Reading a nanobody interface with a DUF1902 protein

The surface covered by the binder consists of an exposed strand, the loop leading into it, and a neighbouring helical face that mixes greasy and acidic side chains. It belongs to a DUF1902 domain-containing protein from Sphingomonadales, and the binder is a nanobody. Every structure and binding change here is a computational prediction, and none has been observed in an experiment.

Target sequence: MKPEPILSVQVAVEWDDEAGVWVATSDDVPGLTAEHADFRALQGIVLELIPVLLVENDMLPDLHGQQQLPVHIAASALAKGKALVAA

Starting nanobody: QVQLVESGGGSVQAGGSLRLSCAASGKTSSIRVMGWFRQAPGKEREGVAALTIALDRTYYADSVKGRFTVSLDNAKNTVYLQMNSLKPEDTALYYCAAALRFSFETLRPEAYDYWGQGTQVTVSA

Predicted structure:
């Protein structure tokens, strides 16, 4: 039985309202915990960090001659509020 | 477990230069960001300069841009702060700090996990 190759890196981004930053993590990339107030900046930084961290961890998958590793980034935020209801 | 030891502080006349060093020891391979902070008497600690190790990017407070340079010697686990064109307003206790996560809020003290004990810089008019 052969292990399935990693087809893409999954990154979760979550808004931390108390700290005022977006926080990126990934189960596919140990050590990837990155934060930035600017979501677009965080996306770029995550893309730069992933290959560095995979190499540090000796986890870079076989790219079969390809020079790019697909990355999927999904972001979410929880916001809670109260709507005024007229009596 | 990271220990940080600053050195290189001292007294200098305005317009002079000093170079601060921060030697890191312990689990230094876990360090992702190194920063320099300063605190003058009666003021809050403020960020001065920072460097992200994996990306080799530097950040500076507006008050020191063009005058201060942060750099890293990976072989020695040592970060430096080259301070040129020093002013009396730069007088402060200078701290080295390290973060174990990739925080890009690099001049905020809350981003940092470990702190040195500080080295005094005094700039006379």
């Amino acid at each position: 039985m052969k292990p399935e190759p990693i087809l893409s890196v999954q990154v979760a981004v979550e808004w931390d309202d108390e700290a005022g930053v977006w926080v990126a993590t990934s189960d596919d990339v140990p050590g990837l915990t990155a934060e930035h107030a600017d979501f677009r900046a965080l996306q770029g930084i995550v893309l730069e960090l992933i290959p560095v961290l995979l190499v540090e961890n000796d986890m870079l998958p076989d790219l079969h001659g390809q020079q790019q590793l697909p990355v999927h980034i999904a972001a979410s935020a929880l916001a809670k509020g109260k709507a005024l209801v007229a009596a | 477990q990271v220990q940080l030891v600053e050195s290189g502080g001292g007294s200098v006349q305005a317009g002079g230069s000093l170079r601060l060093s921060c030697a890191a020891s312990g689990k230094t391979s876990s360090i992702r960001v190194m920063g320099w902070f300063r605190q003058a008497p009666g003021k809050e600690r403020e960020g001065v300069a920072a460097l992200t190790i994996a990306l080799d990017r530097t950040y500076y407070a507006d008050s020191v841009k063009g005058r201060f340079t942060v750099s890293l010697d990976n072989a020695k686990n040592t970060v430096y702060l080259q301070m040129n064109s020093l002013k009396p307003e730069d007088t402060a206790l200078y701290y080295c700090a390290a973060a174990l996560r990739f925080s890009f809020e690099t001049l905020r003290p809350e981003a940092y996990d470990y702190w040195g004990q500080g080295t005094q810089v005094t700039v006379s008019a």

Numbering runs sequentially along each chain and follows no antibody scheme. At the start, the binder's CDR3 loop pairs backbone to backbone with target Thr33 and Glu35, while its CDR2 loop meets the helical face. The binder's Arg32, Arg57 and Arg101 form salt bridges with target Glu56, Glu48 and Glu35, respectively. All swaps are in the binder, and each design is compared with the baseline, the best design so far.

In which direction does Phe102→Tyr push binding?

Result: Downward, in the prediction. Phe102, in CDR3, makes backbone hydrogen bonds to target Thr33 and Glu35 and rests against target Ala34, Leu49 and Leu53. Tyrosine adds a hydroxyl that may be awkward in such greasy surroundings, at least with the rest of the loop unchanged. The variant has no reliable pose to check this against, and the starting design remains the baseline.

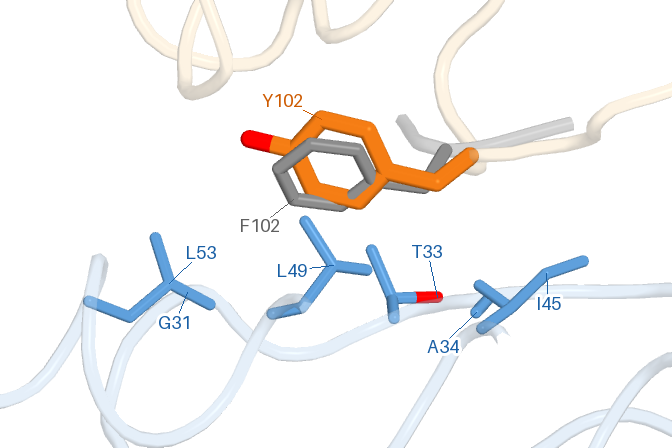
Phe102→Tyr near target Ala34, Leu49 and Leu53, with the old side chain gray, the new one orange and target residues blue. Here and below, any dashes link polar atoms that lie close in one sampled model; some don't hold up in repeat predictions, and the text doesn't count them.

Could Phe102→Tyr + Phe104→Thr + Ala111→Tyr give the binder a tighter hold on the target?

Result: Yes, a far tighter predicted hold. Tyr102 keeps the backbone bonds and the packing on target Ala34 and Leu49, though not Leu53. Phe104 had a backbone bond to target Glu35 and leaned on His36 and Ile45; the smaller Thr104 hydrogen-bonds to His36 and still meets Ile45. Tyr111 reaches target Glu35, where alanine had no lasting contact.

Elsewhere, binder Arg32 trades its salt bridge for contacts with target Gly31 and Thr33, and Arg101 gains packing on target Val23. Binder Ser103 loses a hydrogen bond to Glu35 but has one to its backbone, and Glu105 leaves target Val21. Since Tyr102 alone did worse, the gain seems to need one or both of its companions. All three swaps enter the baseline.

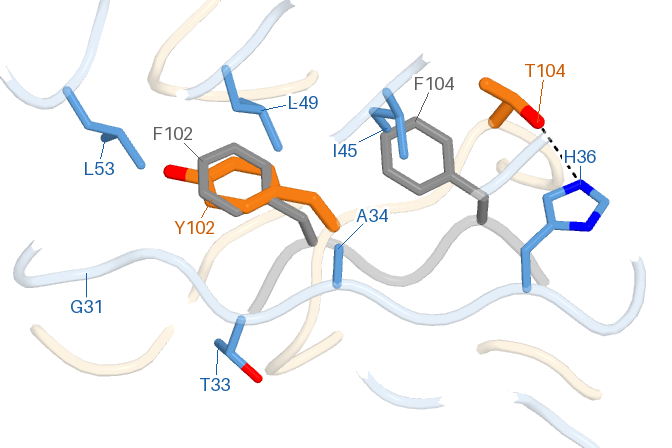
Phe102→Tyr and Phe104→Thr, with target Thr33, Ala34, His36, Ile45 and Leu49.

Consider Leu100→Pro + Ser103→Asp. Does the pair raise, lower, or preserve binding?

Result: It sharply lowers predicted binding. In CDR3, Leu100 only grazes target Thr33, while Ser103 lies against target Glu35 and bonds to its backbone. The variant cannot be placed with confidence. Aspartate would set one negative charge beside another, and proline could distort the loop, so either may be responsible.

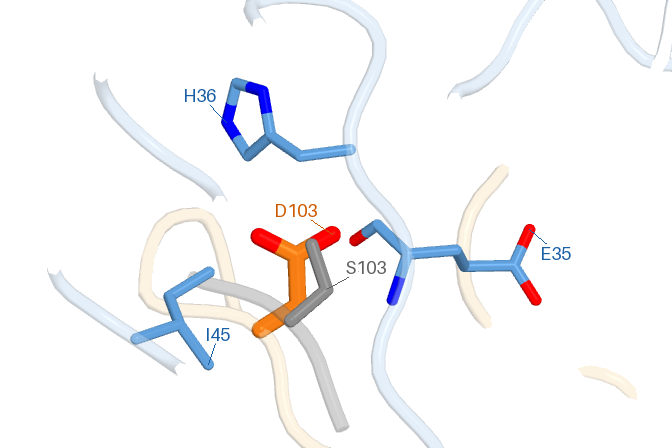
Ser103→Asp beside target Glu35, His36 and Ile45.

Which way does Met34→Val + Thr104→Ala move binding?

Result: Steeply downward, as modelled. Binder position 34, in CDR1, makes no lasting target contact with either side chain. Ala104 gives up threonine's hydrogen bond to target His36 and its packing on Ile45, merely brushing His36, and binder Ser103 stops packing on target Glu35. Those losses could explain the drop, although valine may also disturb the nanobody's own fold.

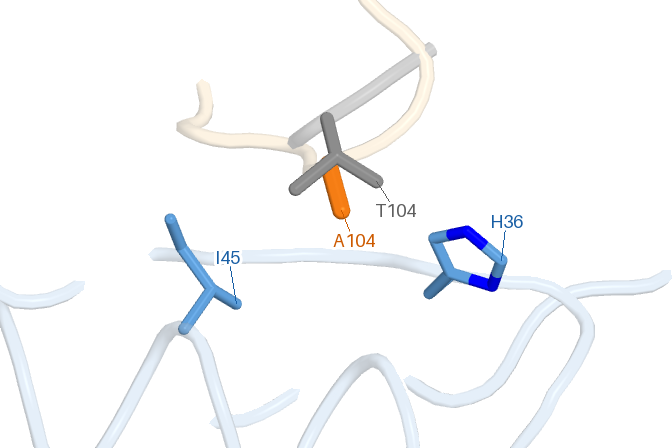
Thr104→Ala next to target His36 and Ile45.

Could Leu55→Phe + Arg101→Tyr + Tyr102→Arg strengthen the binder's grip?

Result: No, the predicted grip is much looser, with no trustworthy pose. In the baseline, Leu55 of CDR2 sits against target Glu48, Leu49 and Val52. Arg101 lies across target Val23, Thr33 and Ala34 and pairs with Glu35. The swaps add bulk at the helix, remove the charge facing Glu35 and put a charge where Tyr102 meets Leu49, all plausible costs.

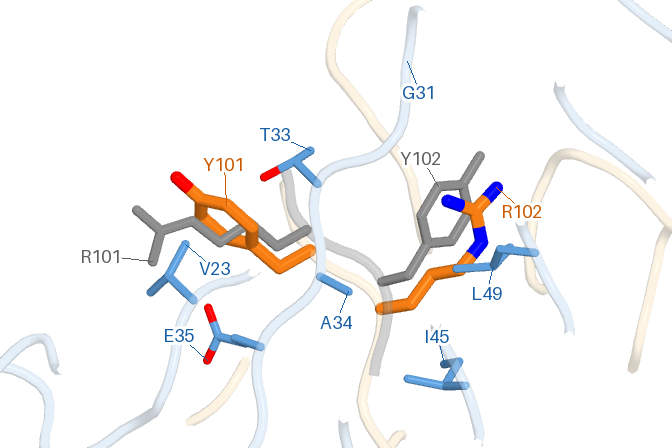
Tyr102→Arg and Arg101→Tyr laid onto the baseline pose, near target Val23, Thr33, Glu35 and Leu49.

Take Met34→Val + Tyr111→Val. Is binding raised, lowered, or preserved?

Result: Greatly lowered, by prediction. Val111 hardly reaches target Glu35, which the tyrosine ring covered. Binder Ser103 also loses its packing on Glu35, and Arg32 its packing on target Thr33. The ring may help seat the loop, but Met34→Val, again without target contact, is shared with the Ala104 design and could contribute to both drops.

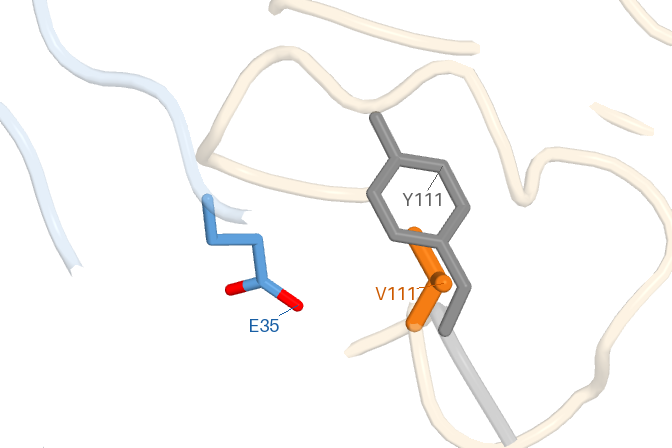
Tyr111→Val beside target Glu35.

In which direction does Tyr102→Ser + Thr104→Ser push binding?

Result: Far downward in the model, which finds no convincing pose. Serine keeps a hydroxyl at both positions but lacks the ring that meets target Ala34 and Leu49 and the methyl group available to Ile45. This suggests that hydroxyls alone are not enough here.

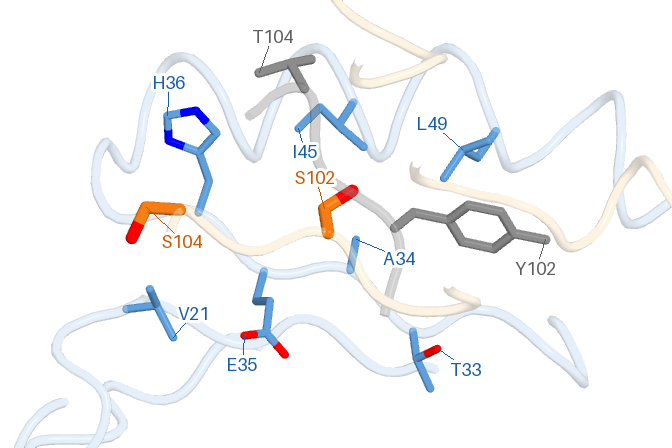
Tyr102→Ser and Thr104→Ser among target Ala34, His36, Ile45 and Leu49.

Could Leu55→His + Arg101→Met + Thr104→Gln tighten the hold?

Result: No, the computed hold is far looser and the pose uncertain. Histidine brings polarity to a contact with target Leu49 and Val52. Methionine has much of arginine's length but cannot form the salt bridge to target Glu35, and glutamine may be too long for threonine's place by His36. Their effects cannot be separated.

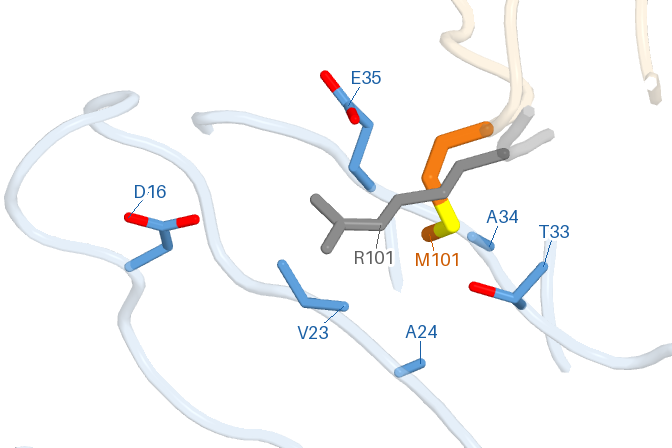
Arg101→Met laid onto the baseline pose, with target Val23, Thr33, Ala34 and Glu35.

Consider Ala54→Arg. Does it raise, lower, or preserve binding?

Result: It lowers predicted binding a great deal. Ala54, in CDR2, lightly touches target Leu49, Val52, Leu53 and Glu56. Arginine might pair with Glu56, yet no dependable pose emerges. A long, charged side chain probably fits badly against this mostly greasy stretch of helix.

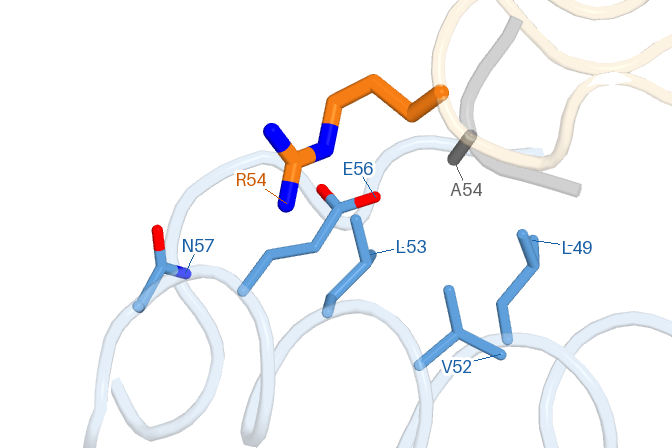
Ala54→Arg laid onto the baseline pose, facing target Leu49, Val52, Leu53 and Glu56.

Where does Arg57→Phe send binding?

Result: A long way down, according to the model, and the binder's placement becomes unclear. Arg57, in CDR2, forms a salt bridge with target Glu48, which a neutral ring cannot do. Because this swap comes alone, it is good evidence that the position matters, probably through that charge pair.

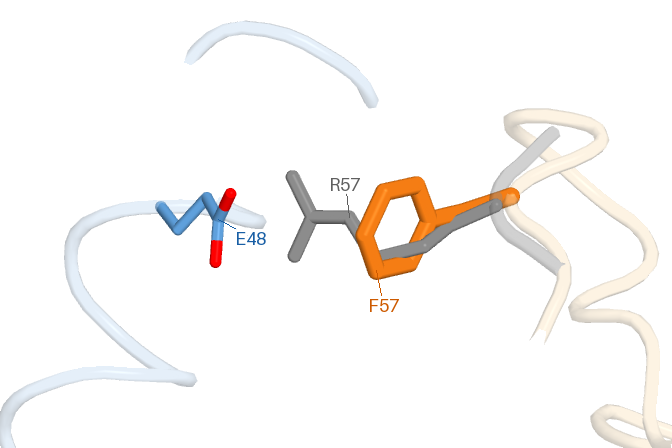
Arg57→Phe laid onto the baseline pose, opposite target Glu48.

Could Arg57→Ser + Thr104→Phe + Glu105→Leu give a firmer hold?

Result: No, a much weaker one is predicted, without a reliable pose. Serine cannot keep the salt bridge to target Glu48. Binder Thr104 and Glu105 both hydrogen-bond to target His36, and their replacements have no polar side-chain groups to offer it. Restoring the original Phe104 is therefore not tested on its own.

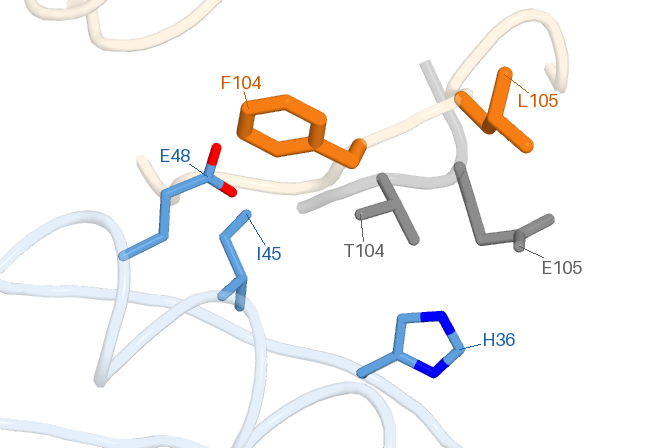
Thr104→Phe and Glu105→Leu laid onto the baseline pose, near target His36, Ile45 and Glu48.

Now take Thr104→Asn. Does binding rise, fall, or hold steady?

Result: Predicted binding falls sharply, and no pose is credible. Asparagine can make hydrogen bonds, but it lacks threonine's branched shape and methyl group. The site seems to favor a compact residue that is polar toward target His36 and nonpolar toward Ile45.

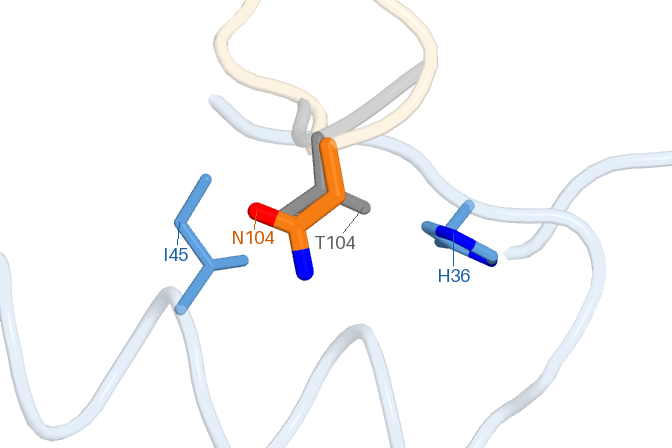
Thr104→Asn laid onto the baseline pose, beside target His36 and Ile45.

In which direction does Arg32→Ser + Arg101→Gly + Ser103→Asn push binding?

Result: Strongly downward in the calculation, leaving the pose in doubt. Arg32, in CDR1, bonds to the backbone of target Gly31 and rests on Thr33, probably beyond serine's reach. Glycine removes all of Arg101's side-chain packing and its salt bridge, while asparagine may crowd target Glu35. Any of these could loosen the hold on the strand.

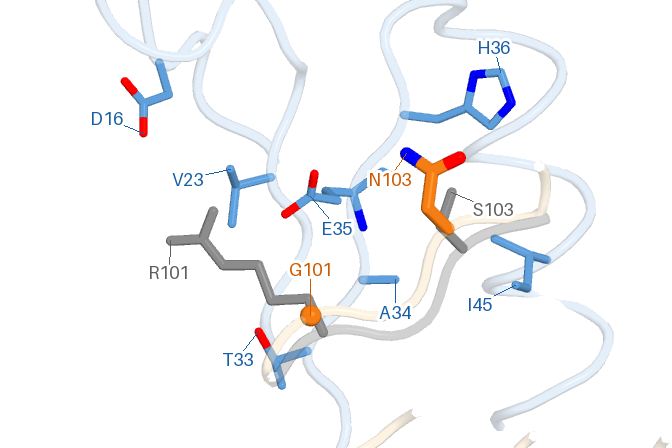
Arg101→Gly and Ser103→Asn laid onto the baseline pose, with target Val23, Thr33, Glu35 and His36.

Could Ala54→Glu + Leu55→Gly + Tyr102→Val secure the binder more tightly?

Result: No, it is predicted to hold far more loosely, with no settled position. Glutamate brings a negative charge near target Glu56, while glycine and valine shrink two side chains that pack on target Leu49. Repulsion and lost packing are both reasonable suspects.

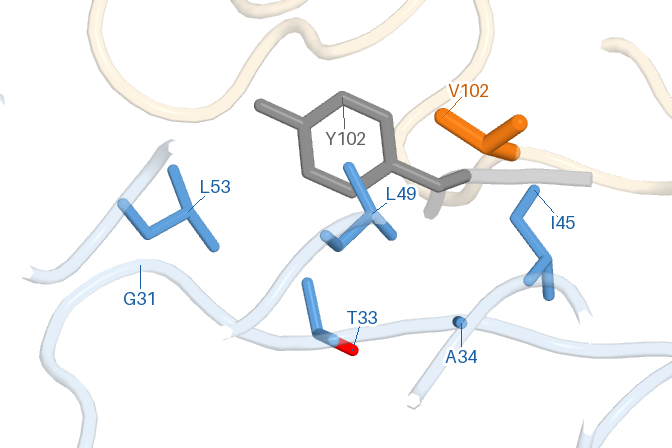
Tyr102→Val laid onto the baseline pose, near target Ala34, Ile45, Leu49 and Leu53.

Consider Arg57→Met + Tyr102→Phe. Is binding raised, lowered, or preserved?

Result: Heavily lowered in the prediction, and the model cannot place the binder securely. Phenylalanine keeps a ring for target Ala34 and Leu49, but methionine forfeits the salt bridge to Glu48. Replacing Arg57 was already costly by itself, so this says little about the hydroxyl of Tyr102.

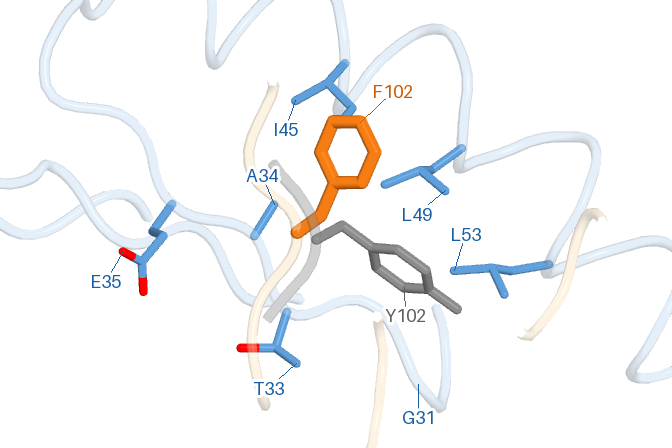
Tyr102→Phe laid onto the baseline pose, among target Thr33, Ala34, Leu49 and Leu53.

Which way does Leu55→Gln + Tyr102→Ile + Tyr111→Phe move binding?

Result: Far downward, as computed, with no firm pose to inspect. Glutamine makes the contact with target Leu49 and Val52 more polar, isoleucine replaces a flat ring with a branched chain, and phenylalanine drops the hydroxyl from the ring covering target Glu35. Keeping position 102 greasy does not rescue this combination.

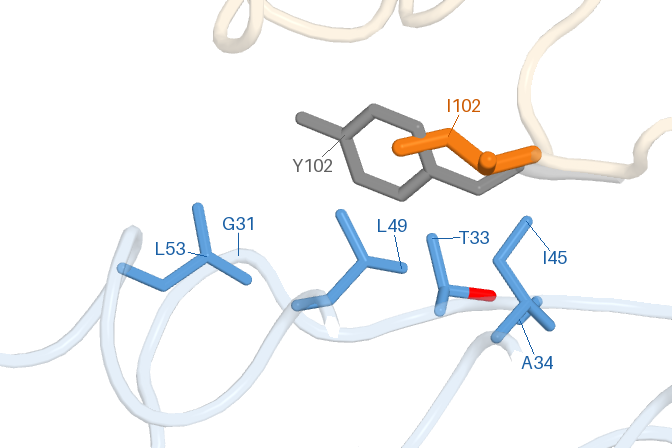
Tyr102→Ile laid onto the baseline pose, with target Ala34, Ile45, Leu49 and Leu53.

Could Leu100→Gln + Tyr102→Met give the binder a tighter hold?

Result: No, the expected hold is much looser, and the pose is unresolved. Flexible methionine may fill the space by target Ala34 and Leu49 less well than a rigid ring. Leu100 has only slight contact with target Thr33, but it could also support the loop's shape.

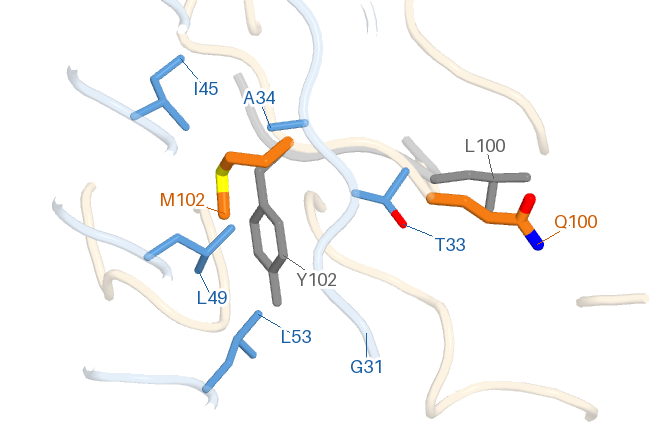
Tyr102→Met and Leu100→Gln near target Thr33, Ala34 and Leu49.

Consider Glu105→Asp + Asp113→Asn. Does the pair raise, lower, or preserve binding?

Result: It raises predicted binding. The shorter Asp105 only skims target His36, giving up glutamate's hydrogen bond and packing there. Position 113, also in CDR3, has no lasting target contact before or after. The contacts do not explain the gain, though shedding a negative charge might suit this acidic target. Both swaps join the baseline.

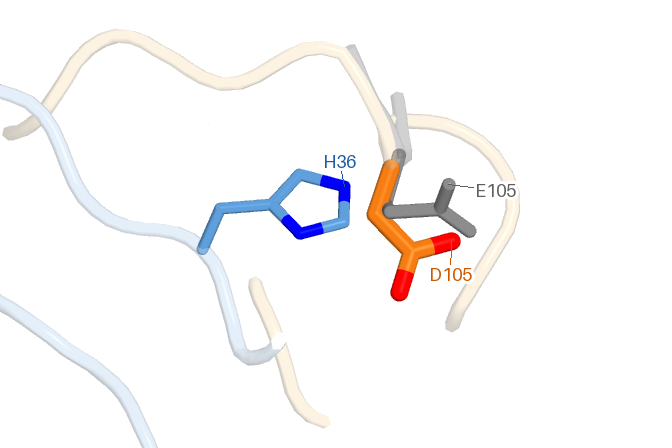
Glu105→Asp beside target His36.

In which direction does Thr52→Ile push binding?

Result: Upward, in the prediction. Binder Thr52, in CDR2, has no steady contact with the target, whereas isoleucine just reaches target Ile45. Meanwhile binder Arg32 loses its bond to the backbone of target Gly31. A greasier side chain may suit the helical face, though so light a touch is only a partial explanation. The swap is kept.

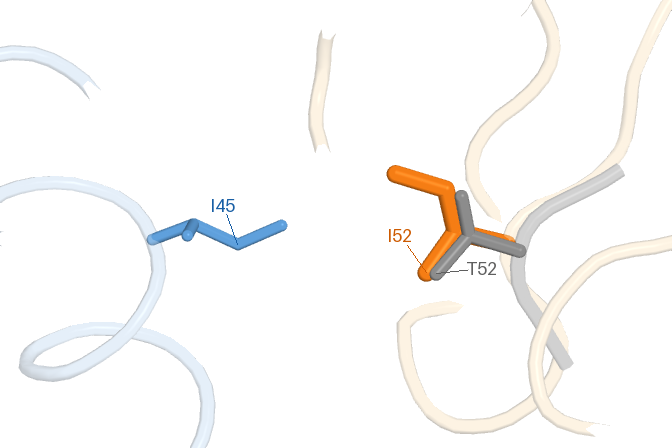
Thr52→Ile next to target Ile45.

This last design is the best overall, with a confidently modelled interface and predicted binding far better than the start. It carries Thr52→Ile + Phe102→Tyr + Phe104→Thr + Glu105→Asp + Ala111→Tyr + Asp113→Asn.

Final nanobody: QVQLVESGGGSVQAGGSLRLSCAASGKTSSIRVMGWFRQAPGKEREGVAALIIALDRTYYADSVKGRFTVSLDNAKNTVYLQMNSLKPEDTALYYCAAALRYSTDTLRPEYYNYWGQGTQVTVSA

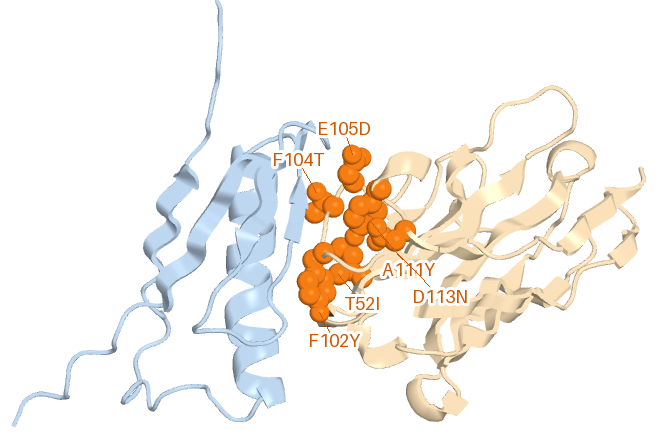
The whole final complex, with the target pale blue, the binder pale orange and the side chains that differ from the start as orange spheres.

What, then, does this target want from a binder? Along the strand, the predictions favor a CDR3 whose backbone pairs with target Thr33 and Glu35. Target Glu35 is met by a positive Arg101, a small Ser103 and the ring of Tyr111. Binder position 102 suits an aromatic ring against target Ala34 and Leu49, with tyrosine succeeding only alongside Thr104 and Tyr111. Position 104 suits threonine, which serves both target His36 and Ile45.

On the helical face, the predictions favor Arg57 opposite target Glu48, a small Ala54, and greasy side chains at binder positions 52 and 55, with Leu55 finally resting on target Ile45, Glu48 and Leu49. The clearest things to avoid, each tested alone, are arginine at 54, phenylalanine in place of Arg57, and asparagine at 104. Losing the charge at 101, removing the ring at 102 or 111, and putting an acid at 103 also look unfavorable, though that evidence comes only from combined swaps.